Designing a minibinder against a Flavobacteriales restriction endonuclease

How can a small protein grip a surface that mixes an exposed strand edge, greasy side chains and many charges? It must pair backbone groups and bury nonpolar atoms without stranding a charge away from water. Here a 63-residue minibinder faces such a site on a Flavobacteriales restriction endonuclease. All structures and outcomes below are computed, and nothing has been measured.

Target sequence: MIQTIENPETVKELLESIVTHLENRGYENIKADHPDYETPTKFIQQNDESELIPDVTARRNGSKYYFEIAQKTDKKDELVSKWKLLATMAHIKNSQFKVFVPHGSMQFTRRILKQNNIDAGVVSI

Starting binder: DNERFTLTEYRVEDDDDQDKIAVIVIPFNPNDPLVLAFESEEDFEEGKRRAEELIERRERERQ

Backbone model:
């Protein structure tokens, strides 16, 4: 079998696993940046109106939580800014920012979080 | 590569409550940007003023 095939169905399976994980832990109102889900609330950059959209949001006990799916990227500055913003928002909301980490991305994720002082929970998936 | 530091302002599109939240991002270090969040316009205005002063000081120190 030929390895190294990027598969859109794998991304959808991953998202379904994440949603199930959250539902089992009492999260409600789950939104995701994917066509099959309601879009999470956006952050609007004021000078050019560009949009920053969390991968997943959900509510538990009246608090809003932010989640991201770790994927390796060449655009680390954009990723770091996004994750630091989401971690800051979670802190203000008295909730948490958490990162779901697929196999093979854990070292990348830990490096980003440590080097940039990002307060995040990590969930292996 | 030592161009002026920029300040980026975000506003939350919040459909779940009435609180207005503004966020400032300043990439003094692109790998560890400064992120500040404010729950009122008054705090935001003061915070932005102080952030701009900090930017000006950091720009002077780079010369």
């Amino acid at each position: 079998m030929i390895q190294t095939i990027e598969n859109p169905e794998t991304v959808k399976e991953l998202l379904e696993s994440i949603v199930t994980h959250l539902e089992n832990r009492g999260y409600e109102n789950i939104k995701a940046d994917h066509p099959d889900y309601e879009t999470p609330t956006k952050f609007i950059q004021q000078n050019d109106e560009s949009e920053l959209i969390p991968d997943v949001t959900a509510r538990r006990n009246g608090s809003k939580y932010y989640f991201e799916i770790a994927q390796k990227t060449d655009k680390k500055d954009e990723l770091v800014s996004k994750w630091k913003l989401l971690a800051t928002m979670a802190h203000i909301k008295n909730s948490q920012f958490k990162v779901f980490v697929p196999h093979g991305s854990m070292q990348f994720t830990r490096r980003i979080l440590k080097q940039n002082n990002i307060d995040a929970g990590v969930v292996s998936i | 590569d030592n161009e002026r530091f920029t300040l980026t302002e975000y506003r939350v599109e919040d459909d779940d409550d009435q609180d207005k939240i503004a966020v400032i991002v300043i990439p003094f270090n692109p790998n560890d940007p400064l992120v500040l969040a404010f729950e009122s316009e008054e705090d935001f205005e003061e915070g932005k003023r102080r952030a701009e002063e900090l930017i000006e000081r950091r720009e002077r120190e780079r010369q």

Every mutation is made in the binder and judged against the current lead, initially the starting design.

1. What does E13L do in the first strand? It is predicted to be severely damaging. E13 forms a backbone hydrogen bond with the target's K42, and the mutant has no reliable placement. Leucine keeps the same backbone groups, so that bond alone does not explain the loss.

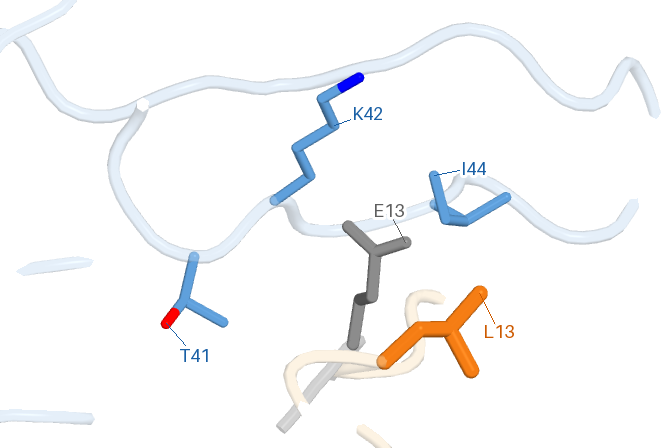
E13L is shown by the target's T41, K42 and I44, with the old side chain gray, the new one orange and target residues blue. In every panel, a dashed line is a polar contact in that particular model; the discussion ignores those that don't recur across predictions.

2. How do E13H, D32Y and V35T fare together? They are expected to reduce affinity. Besides altering position 13, they remove D32's salt bridge to the target's K84 and add a hydroxyl where V35 rests against its K84 and T88. The new pose is uncertain, and no single mutation can be blamed.

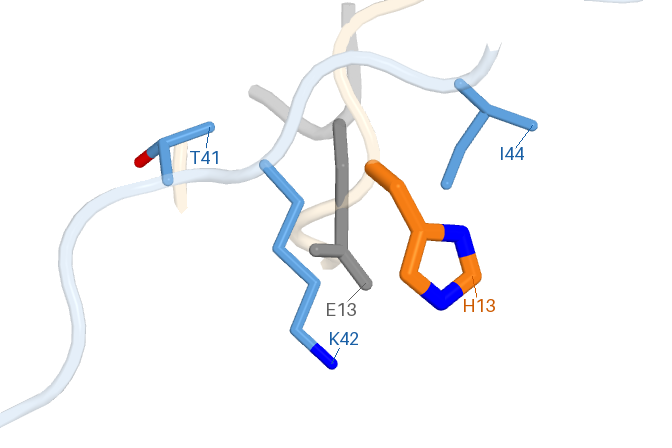
E13H appears with target residues T41, K42 and I44.

3. What about reversing a first-strand charge with D14R? This is predicted to diminish binding. D14 only grazes the target's T41, and the mutant cannot be placed with confidence. The target's nearby K93 may disfavor another positive charge.

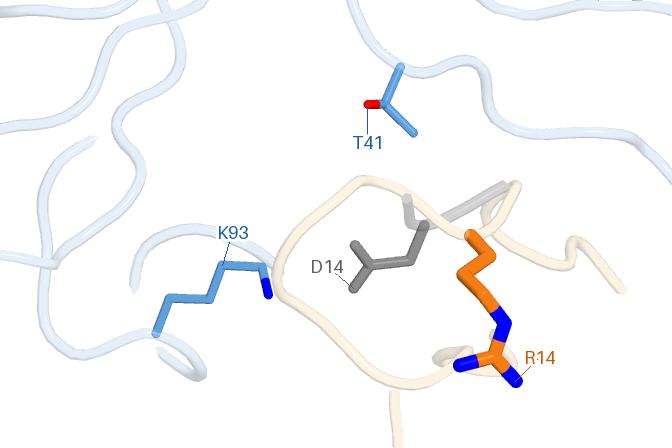
D14R is drawn beside the target's T41 and K93.

4. How does the same strand respond to R11L? Affinity is expected to fall. R11 pairs its backbone with the target's I44 and lies against its Q46. Leucine may suit that polar neighbor less well, though no dependable pose is available to check.

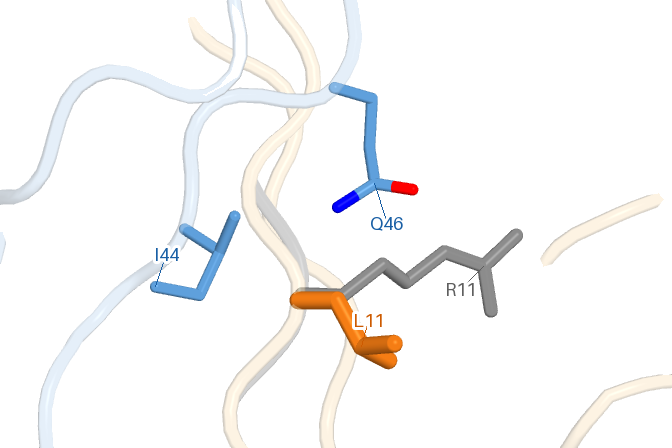
R11L is shown with target residues I44 and Q46.

5. What happens with P27R, A37P and E39F? The combination is predicted to be advantageous and becomes the current lead. P27 had no steady contact, whereas R27 forms a salt bridge with the target's D77 and hydrogen bonds to the D77 backbone and S81. In the third strand, P37 adds the target's T88 to alanine's contact with I92. F39 offers I92 a nonpolar ring in place of an acid, and binder V35 gains the target's L85. Any of these could contribute.

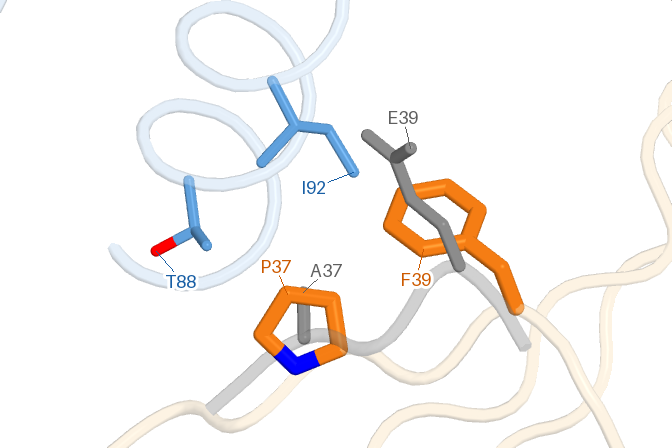
A37P and E39F appear with the target's T88 and I92.

6. Where do Y10F, I21R and V23A take the design? They are predicted to diminish binding sharply, leaving no credible pose. In the lead, Y10 covers the target's F43, I44, Q45, L52 and L85, while I21 meets its M89 and V23 its L85. Adding charge and removing bulk plausibly spoils this largely nonpolar patch, but the effects cannot be separated.

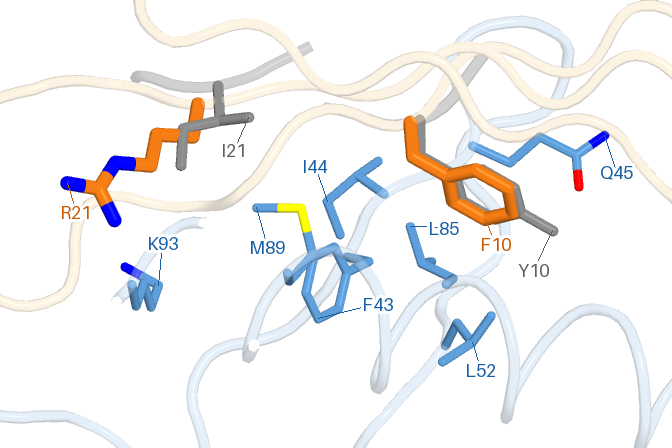
Y10F and I21R are drawn among target residues F43, I44, Q45, L52, L85, M89 and K93.

7. And Y10F combined with R11L and D14Y? A large drop in affinity is expected. All three alter the strand that pairs with the target, and the resulting pose is unreliable. In this model of the lead, D14 forms salt bridges with the target's K64 and K93, which tyrosine cannot make. That may be part of the cost.

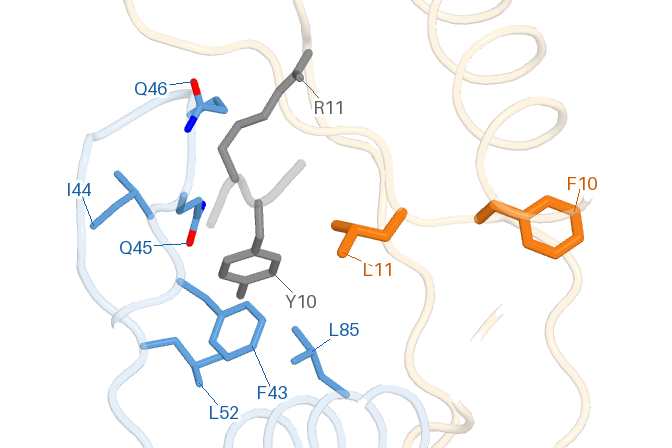
Y10F and R11L, laid onto the earlier design's pose, are shown with the target's F43, I44, Q45, Q46, L52 and L85.

8. What follows from R27G in the second strand? The mutation is predicted to be highly damaging. Glycine cannot reproduce arginine's bonds to the target's D77 and S81, and the complex becomes uncertain. Its flexibility may also loosen the strand, so the loss need not come from charge alone.

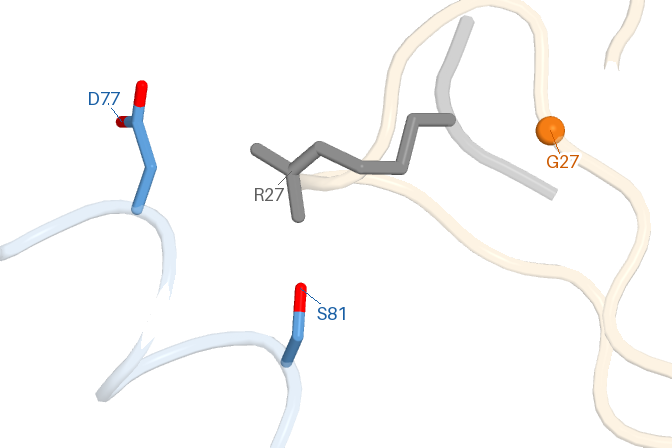
R27G appears beside target residues D77 and S81.

9. How does P33V affect the third strand? It is expected to enhance affinity and is carried into the current lead. Proline touches the target's V80 and K84; valine stays against K84 and adds a hydrogen bond to it through the binder's backbone. A freer backbone may allow this fit. The gain comes even though binder D32 loses its salt bridge to K84 and R27 its bond to the target's D77 backbone.

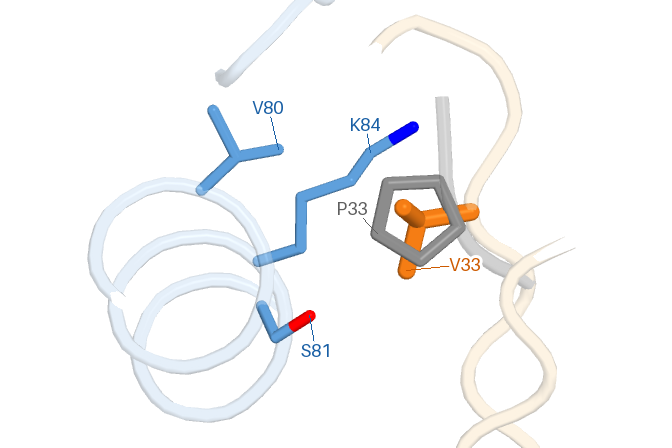
P33V is shown with the target's V80, S81 and K84.

10. What does Y10F do alone? Binding is predicted to diminish. Phenylalanine keeps the target's F43, Q45, L52 and L85 but loses I44. Only the hydroxyl is removed, so it appears useful, although no hydrogen bond is seen to account for this.

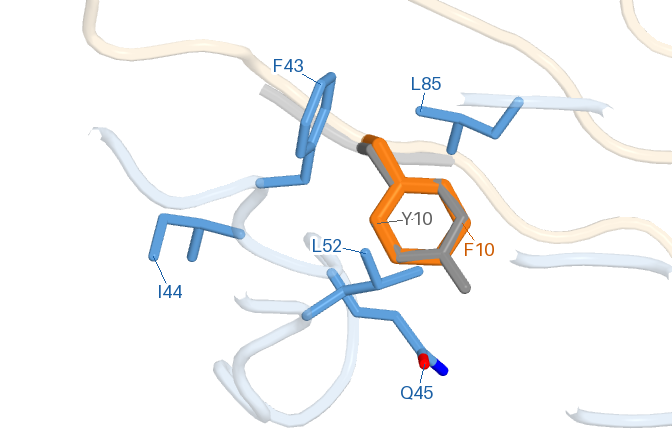
Y10F is drawn with target residues F43, I44, Q45, L52 and L85.

11. What comes of V23I, R27A and P37L together? The set is predicted to be tolerated, with no clear gain, so the lead stays. A27 gives up the salt bridge to the target's D77, while I23 adds contact with its F43 and L37 with its M89. Extra nonpolar contact may offset the lost charge pair. Arginine is evidently dispensable in this combination.

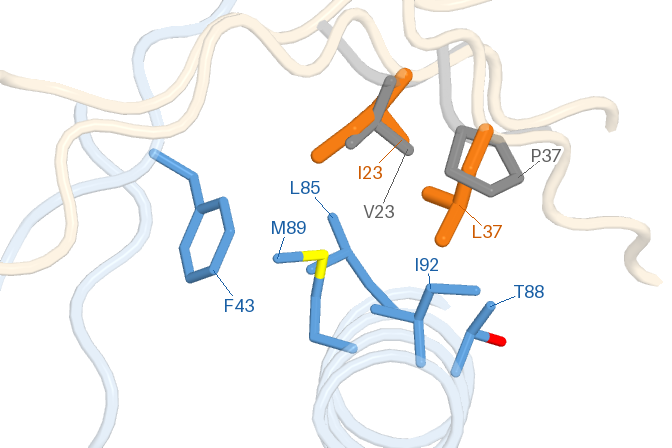
P37L and V23I appear with the target's F43, L85, T88, M89 and I92.

12. How does D14Y fare by itself? It is expected to reduce affinity greatly. Both residues merely brush the target's T41 here, which explains little. Since arginine also fares poorly, the acid may matter for its attraction to the target's nearby lysines.

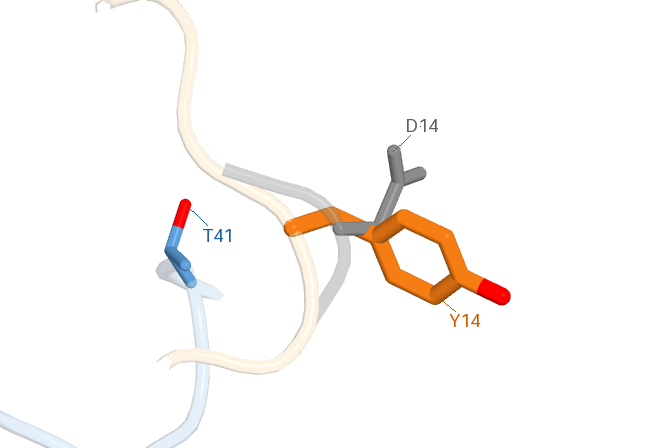
D14Y is shown next to the target's T41.

13. What is the effect of V23L in the second strand? It is predicted to boost binding substantially, giving a new current lead. Valine touches the target's L85, whereas leucine reaches its F43 and M89 instead, and binder V33 gains the target's V80. The longer side chain probably fills the space between the target's strand and helix more completely.

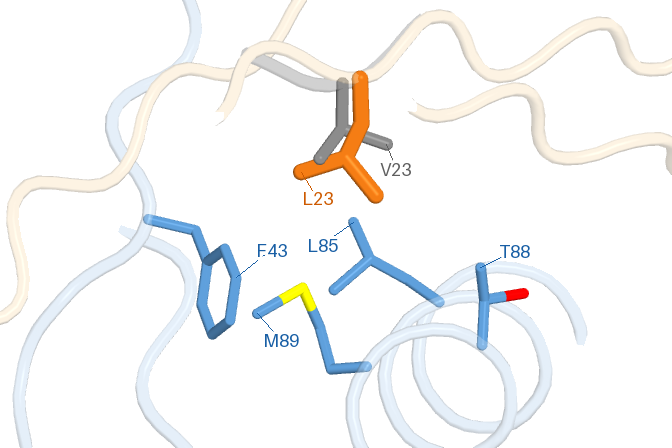
V23L is drawn among target residues F43, L85, T88 and M89.

14. What does N31H change in its loop? It is predicted to be tolerated, leaving binding about level, and is not kept. Histidine preserves the hydrogen bond to the target's N116 and adds contact with Q115, while binder E13 regains its backbone bond to the target's K42. These additions bring no evident benefit.

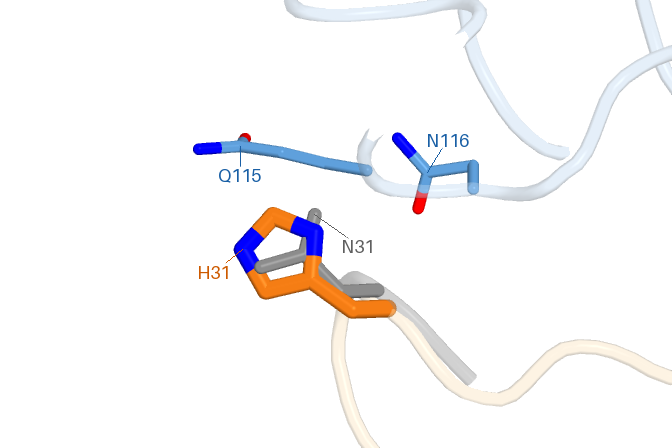
N31H appears with the target's Q115 and N116.

15. How about F44Y in the binder's helix? Affinity is expected to stay much the same, so the lead stands. Neither ring makes steady contact with the target, which probably leaves the hydroxyl little to influence.

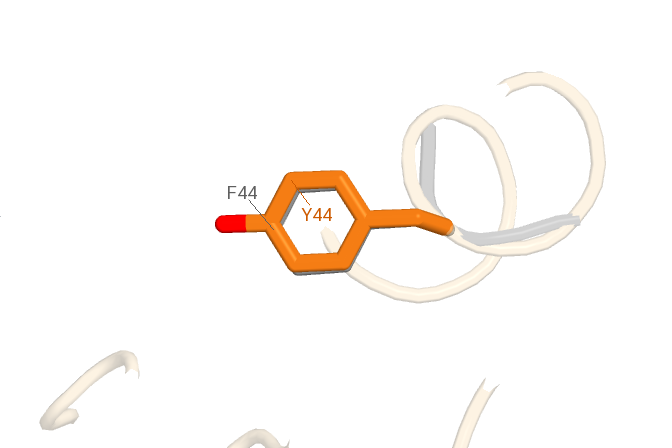
F44Y is shown with no target residue close enough to draw.

16. What results from A22Y in the second strand? The mutation is predicted to be neutral and is not adopted. Alanine has no steady contact, and tyrosine just skims the target's Q46. Binder R11 gains contact with the target's I44, a hydrogen bond to Q46 and a salt bridge to E49, perhaps too exposed to water to add much.

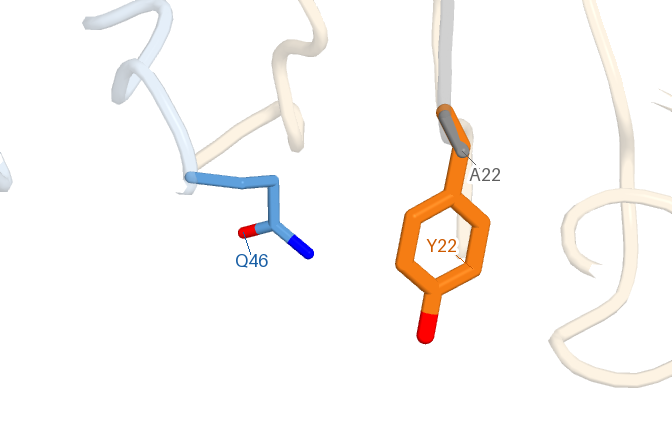
A22Y is drawn beside the target's Q46.

The best design overall is design 13, carrying V23L, P27R, P33V, A37P and E39F. It is predicted to bind far better than the start, with a confidently modelled interface.

Final binder: DNERFTLTEYRVEDDDDQDKIALIVIRFNPNDVLVLPFFSEEDFEEGKRRAEELIERRERERQ

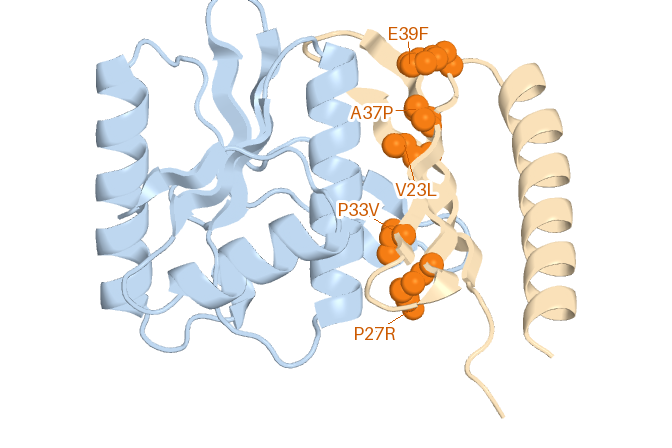
The final complex shows the target in pale blue, the binder in pale orange and side chains that differ from the start as orange spheres.

What, then, does this target want? The predictions favor a binder strand whose positions 9 and 11 pair with the backbone of the target's Q46 and I44, with tyrosine at 10 against its F43, L52 and L85. They favor nonpolar side chains alongside: isoleucine at 21, leucine at 23, valines at 33 and 35, and residues such as proline at 37 and phenylalanine at 39. Together these cover the target's F43 and its helix from V80 to I92.

At the rim, the favored design places aspartates at 14, 16, 17 and 19 near the target's K31, R59, K64 and K93. Arginine at 27 suits its D77, though alanine is tolerated in one combination. The predictions argue against glycine at 27, phenylalanine at 10, leucine at 11 or 13, and arginine or tyrosine at 14.